Q: How does a binder grip a site where greasy side chains lie among acidic ones, which are costly to bury without partners? The target is a polymerase beta nucleotidyltransferase domain-containing protein from a Clostridiales bacterium, and the binder is a nanobody.

Target: MPFKHGVDEEWKQRLEGEIERMKSIFPTMGIQKALLFGSAARGDVTESSDIDLILIKDTEARFLDRLEEALAALEPRVDLDVLVYTPEEFEELVRTRPFFERALKEGRVLYEA

Starting nanobody: QVQLQESGGGLVQAGGSLRLSCTVSGRTLIVRILGWFRQAAGKGREFVAAMNWRSGSTYHTDSVKGRFTISKDSAKNTMYLQMNSLKPEDTAVYYCAHSPFASRRHDPENYYNWGQGTQVTVSS

Backbone model:
């Protein structure tokens, strides 16, 4: 019982189903781009695996207001973090932070306006 | 604002059980993770357990795994911590807290709002 083979495949199906559901919503959200990044999305099976959904949106809203709006629209059904940045903020983060550089380089583009 | 209210603490003999409650209200759309932390006298806050409020996925620290169970009643906007086989070292003030993120759930700095705490005292 040390292995979770059936659970891993079921979890992957849940993630892909969730991605398809979210793709139908992205066009309504005023976003320019949606990126999916995280170790679990590439088949790395751990109970603490992280998945990030990075949304690029030109907005004047405050941090928590952006997040609330995105969560209300998407209602995520899997354990992923939603991060919302303006194009300018994202460009700066990519230039200055290894995590965001990797996200741009290795991330899965789910939507681009 | 997200408001959190703990209840259910008290005095119990070693080996006994208690169920803590955390009622959530206010700006609940940003609540992704609800966590339980505890703080013994003179110590820092220690992660106990957490759940993803929407999905129901649960997480426990090793020292309570098998003894504590986290659950929810969505109709009552309430998370529970069922504590069984209690030991004197479980004595602490227990807090619930929320995060809008699913990651870094063991880190109290990742939590945005905290309840006032409820005392659990386990006597031998």
């Amino acid at each position: 019982m040390p292995f979770k083979h059936g659970v891993d495949e079921e979890w992957k199906q849940r993630l892909e189903g969730e991605i398809e559901r979210m793709k139908s919503i992205f066009p309504t959200m005023g976003i320019q781009k949606a990126l999916l990044f995280g170790s679990a999305a590439r088949g790395d099976v751990t109970e603490s695996s992280d998945i990030d959904l990075i949304l690029i949106k030109d907005t004047e809203a405050r941090f928590l207001d952006r997040l609330e709006e995105a969560l209300a629209a998407l209602e995520p059904r899997v354990d992923l973090d939603v991060l919302v940045y303006t194009p300018e903020e994202f460009e700066e983060l990519v230039r200055t932070r290894p995590f965001f550089e990797r996200a741009l380089k290795e991330g899965r583009v789910l939507y681009e306006a | 604002q997200v408001q959190l209210q703990e209840s259910g603490g008290g005095l119990v003999q070693a080996g006994g059980s208690l169920r803590l409650s955390c009622t959530v209200s206010g700006r609940t759309l940003i609540v992704r993770i609800l966590g339980w932390f505890r703080q013994a006298a003179g110590k820092g806050r220690e992660f106990v357990a957490a759940m993803n409020w929407r999905s129901g996925s649960t997480y426990h620290t090793d020292s309570v795994k098998g003894r504590f169970t986290i659950s929810k009643d969505s109709a009552k906007n309430t998370m529970y911590l069922q504590m069984n086989s209690l030991k004197p070292e479980d004595t602490a003030v227990y807090y619930c807290a929320h995060s809008p993120f699913a990651s870094r759930r063991h880190d109290p700095e990742n939590y945005y709002n905290w309840g006032q705490g409820t005392q659990v005292t386990v006597s031998s």

A: In general, it must shield nonpolar surface while satisfying polar groups. All structures here, and all verdicts on binding, are computed rather than measured. Numbering is sequential along each chain, not an antibody scheme.

Q: Evaluate N52R with P100W. The binder's N52, in CDR2, hydrogen-bonds to target D79, and its P100, in CDR3, rests on target L67.

A: This design probably falls far below the start, which remains the current lead. No reliable pose emerges. Either larger side chain might crowd the interface.

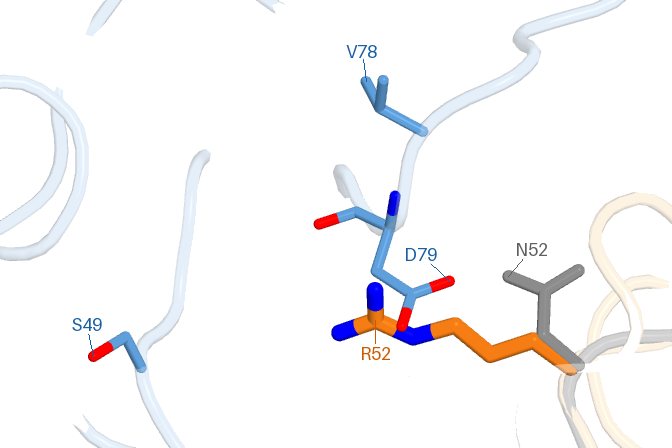
N52R is overlaid on the earlier pose near target S49, V78 and D79, with the old side chain gray, the new orange and target residues blue. In every panel, a dashed line is a polar contact in that particular model; the text counts only contacts that most of the models share.

Q: True or false: F101Q costs binding. F101, in CDR3, lies against target F63, L67, D81 and L83.

A: True, the predicted loss is large, and the nanobody cannot be placed with confidence. A polar amide likely cannot replace a ring on this mostly hydrophobic patch.

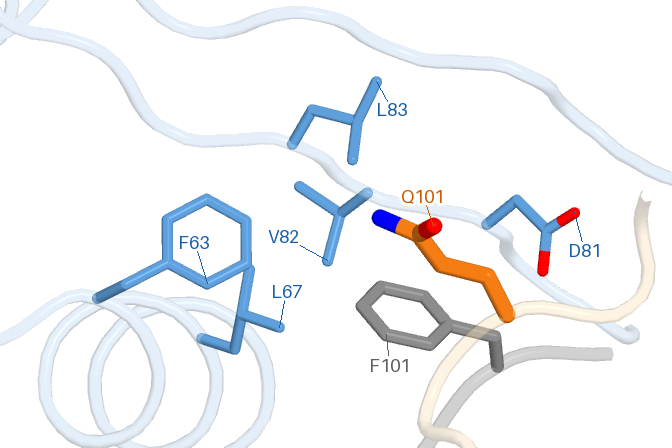
F101Q is shown with target F63, L67, D81 and L83.

Q: Do L29V and Y59D make a weaker binder? L29, in CDR1, touches target E68, while Y59, in CDR2, hydrogen-bonds to target D79.

A: Yes, far weaker in the prediction, with no dependable pose. Aspartate may repel target D79, though valine's share is unknown.

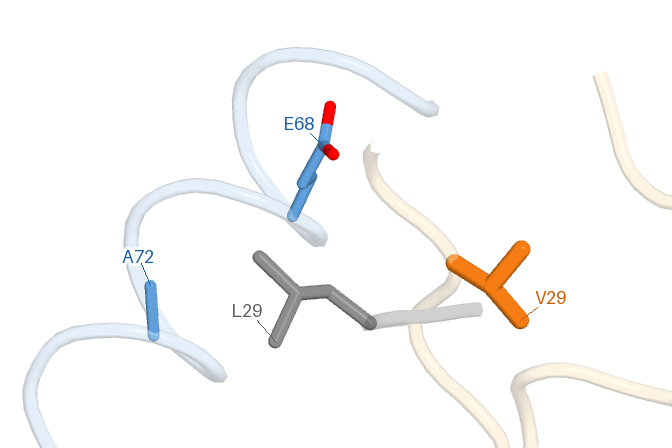
L29V is overlaid on the earlier pose near target E68 and A72.

Q: How do I30F and F101N fare? I30, in CDR1, meets target E68, and F101 covers the hydrophobic patch.

A: They probably underperform the current lead by far. The pose is uncertain. Another amide at 101 is a plausible cause, but I30F may contribute.

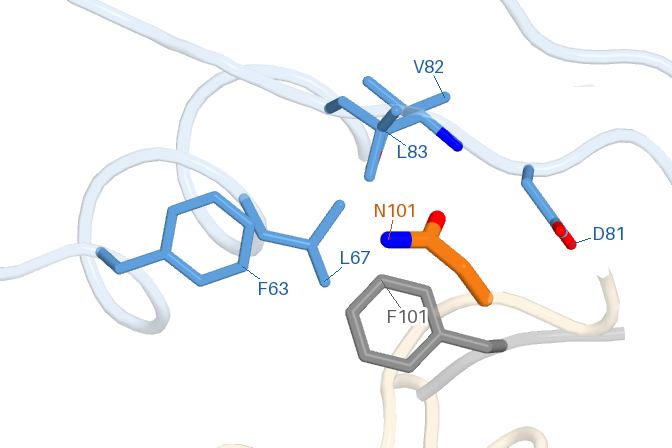
F101N is shown with target F63, L67, D81 and L83.

Q: True or false: R32W costs binding. This CDR1 arginine leans on target L71 and hydrogen-bonds to the backbone of target L80.

A: True, a large loss is expected, and no convincing pose appears. Rigid tryptophan presumably cannot mimic arginine's flexible reach to the backbone.

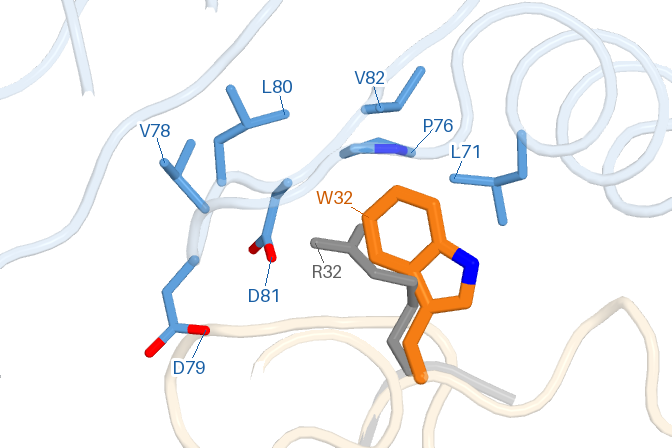
R32W is overlaid on the earlier pose near target L71, P76 and L80.

Q: Is a design with L29I and Y112L weaker? L29 contacts target E68, and Y112, in CDR3, contacts target L64.

A: Not weaker, just about equivalent as modelled, so the current lead stays. I29 touches target E68 and A72, and L112 still meets target L64. Both positions seem to tolerate these nonpolar replacements.

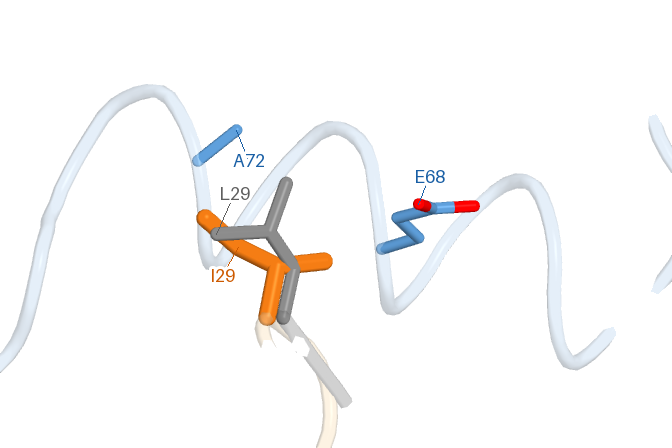
L29I is shown with target E68 and A72.

Q: Evaluate F101H, which changes the ring lying against target F63, L67, D81 and L83.

A: It probably underperforms the current lead. Histidine hydrogen-bonds to the backbone of target V82 but leaves L67. Among other shifts, binder R32 gains a salt bridge to target D81, and binder Y59 loses its bond to target D79. The new polar contacts apparently do not repay those losses.

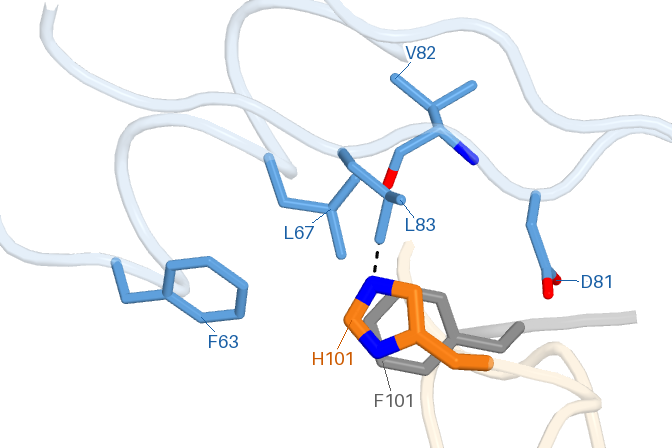
F101H is shown with target F63, L67, V82 and L83.

Q: True or false: L34M in CDR1 with H106Y in CDR3 costs binding. Neither original residue touches the target consistently.

A: True, much of the predicted binding is lost, along with any trustworthy pose. The contacts do not explain this.

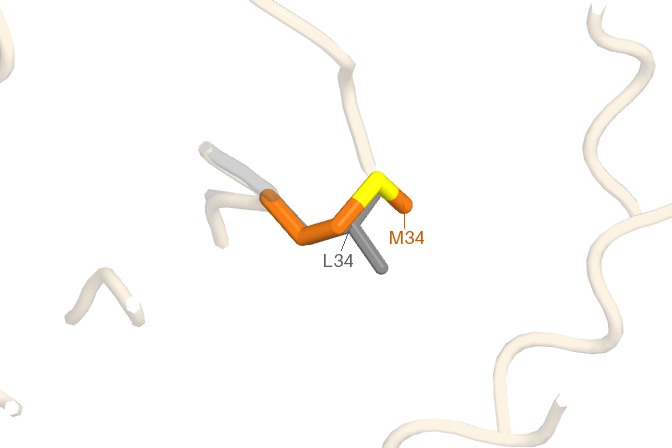
L34M is overlaid on the earlier pose, with no target residue near enough to draw.

Q: Do S103R and Y112M weaken the binder? S103, in CDR3, hydrogen-bonds to target D81 through both backbone and side chain, and Y112 touches target L64.

A: No, computed binding is about equal, and neither is kept. R103 retains the backbone bond and forms salt bridges with target D52 and D81, while M112 stays on target L64. The cost of stripping water from those charges may offset the bridges.

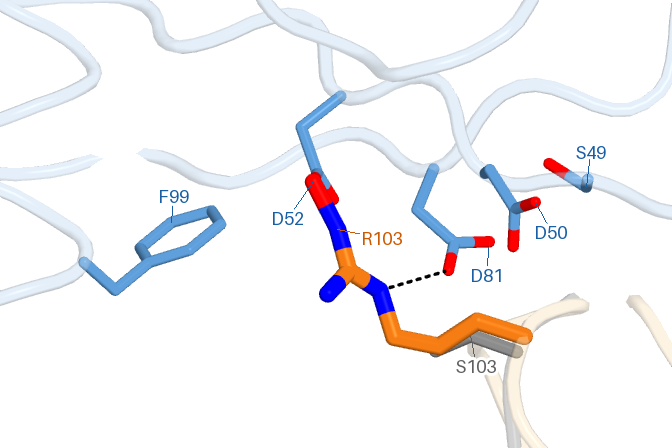
S103R is shown with target D50, D52 and D81.

Q: Evaluate L29A with Y112F, where the old residues rest on target E68 and L64 respectively.

A: It probably matches the current lead, which stays. A29 only grazes target E68 and L71, while F112 meets target F63 and L64. Bulk at 29 looks dispensable, unless F112 compensates.

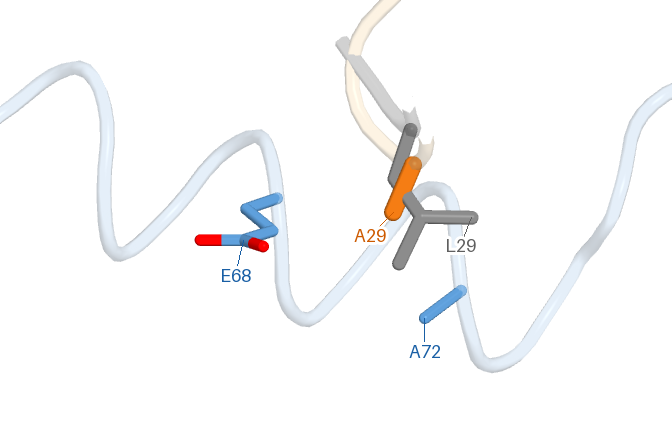
L29A is shown with target E68 and A72.

Q: True or false: F101L with A102N costs binding. F101 spans the hydrophobic patch, and its neighbour A102 touches target D79 and bonds through its backbone to target D81.

A: True, predicted binding drops. N102 keeps the backbone bond and adds a hydrogen bond to target D50, but L101 touches only target D81. Uncovering the patch is the likely cost.

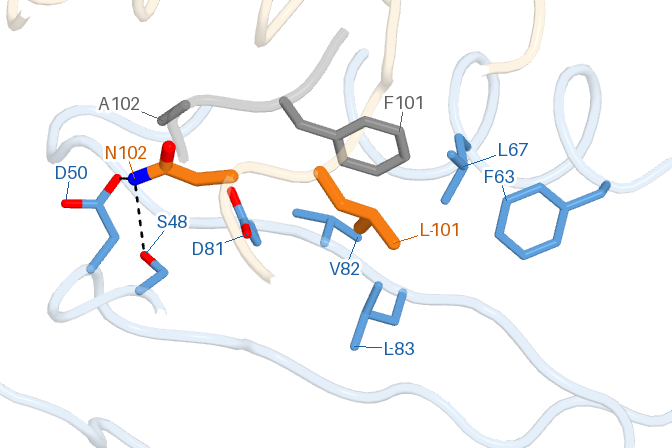
F101L and A102N are shown with target D50, F63, L67, D81 and L83.

Q: Do I30L and R54Y make a weaker binder? I30 sits against target E68, and R54, in CDR2, just brushes target P76.

A: Not weaker; it is predicted to be stronger, and both mutations enter the current lead. L30 reaches target L67 as well as E68, while Y54 only skims target P76. Binder R32 loses its bond to target L80, and binder A102 its contact with target D79. Extra nonpolar packing may explain the gain, but neither mutation is tested alone.

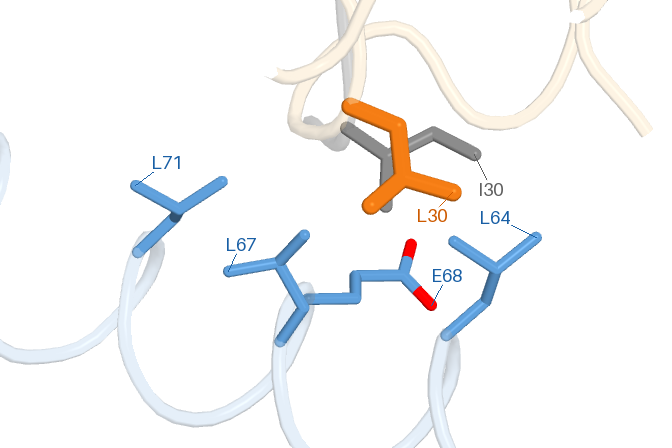
I30L is shown with target L64, L67, E68 and L71.

Q: Evaluate A102V against this new lead, where A102 has only its backbone bond to target D81.

A: It probably outperforms the current lead and replaces it. Valine keeps that bond and presses against target D79, while binder R32 gains hydrogen bonds to the backbones of target V78 and L80. A little more bulk seems to seat the loop better.

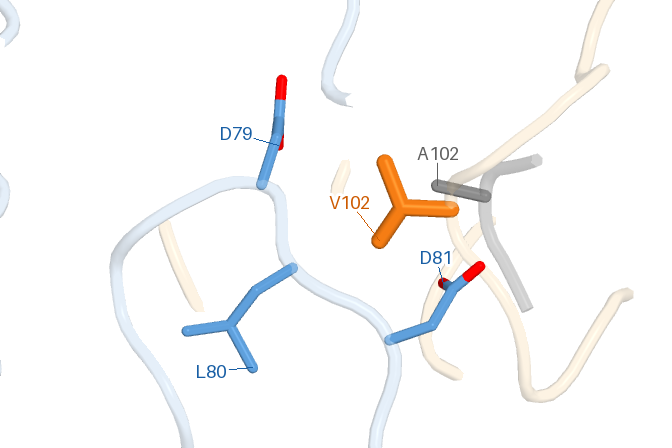
A102V is shown with target D79, L80 and D81.

Q: True or false: F101L with S103Y costs binding. F101 still covers the patch, and S103 bonds to target D81.

A: True, and the expected loss is large. L101 again touches only target D81. Y103 reaches target R42 and keeps the backbone bond but lacks serine's side-chain bond, and binder V102 leaves target D79. These losses probably compound.

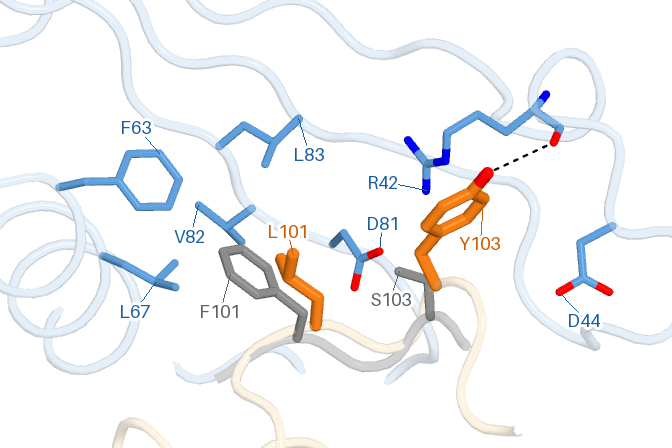
F101L and S103Y are shown with target R42, F63, L67, D81 and L83.

Q: Is a design with Y54R and V102R weaker? In the current lead, Y54 now lies against target L71, E75 and P76, and V102 against target D79.

A: Yes, weaker as modelled. R54 hydrogen-bonds to the backbones of target P76 and R77, and R102 forms salt bridges with target D50 and D79. Binder R32 also gains salt bridges but leaves target L71, P76 and V78. Charge pairing seems a poor trade for the lost packing.

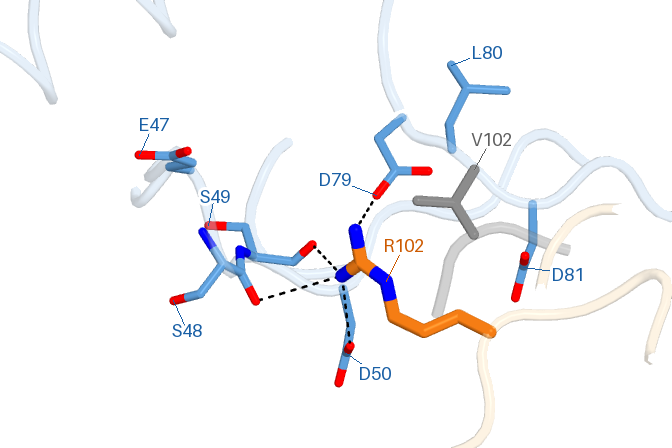
V102R is shown with target S48, S49, D50, D79 and D81.

Q: Evaluate Y54F with F101L. Y54 touches target L71, E75 and P76, and F101 the hydrophobic patch.

A: It probably underperforms the current lead. F54 leaves target L71 but gains a backbone bond to target R77, and L101 again meets only target D81. Every design with leucine at 101 fares worse, which implicates it without isolating it.

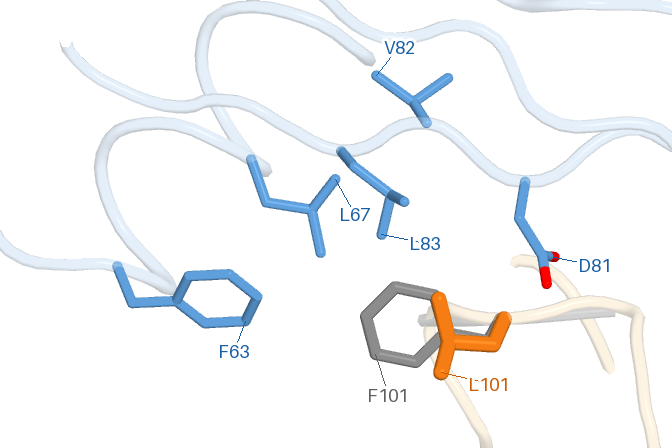
F101L is shown with target F63, L67, D81 and L83.

Q: Which design is best overall?

A: The one carrying I30L, R54Y and A102V. It is predicted to do far better than the start, with moderate confidence in its interface.

Its sequence: QVQLQESGGGLVQAGGSLRLSCTVSGRTLLVRILGWFRQAAGKGREFVAAMNWYSGSTYHTDSVKGRFTISKDSAKNTMYLQMNSLKPEDTAVYYCAHSPFVSRRHDPENYYNWGQGTQVTVSS

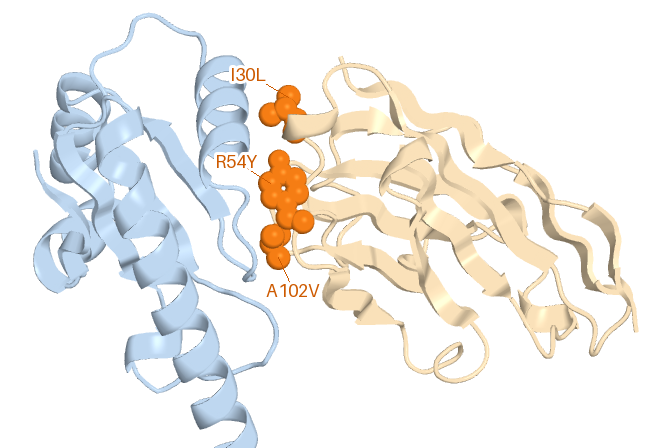
The final complex shows the target in pale blue, the binder in pale orange and the mutated side chains as orange spheres.

Q: What does this target want from a binder?

A: The predictions favor phenylalanine at binder position 101, over target F63, L67 and L83, then a compact valine at 102 and backbone bonds from 102 and 103 to target D81. They favor arginine at 32 for reaching the target backbone, and leucine at 30 together with tyrosine at 54. The best model also keeps binder N52 and Y59 bonded to target D79, and binder R27, never varied, paired with target D65 and E68. Binder positions 29 and 112 accept several nonpolar side chains. The predictions argue against polar or smaller residues at 101, tryptophan at 32, trading packing for salt bridges, and assuming that residues outside the interface are free to change.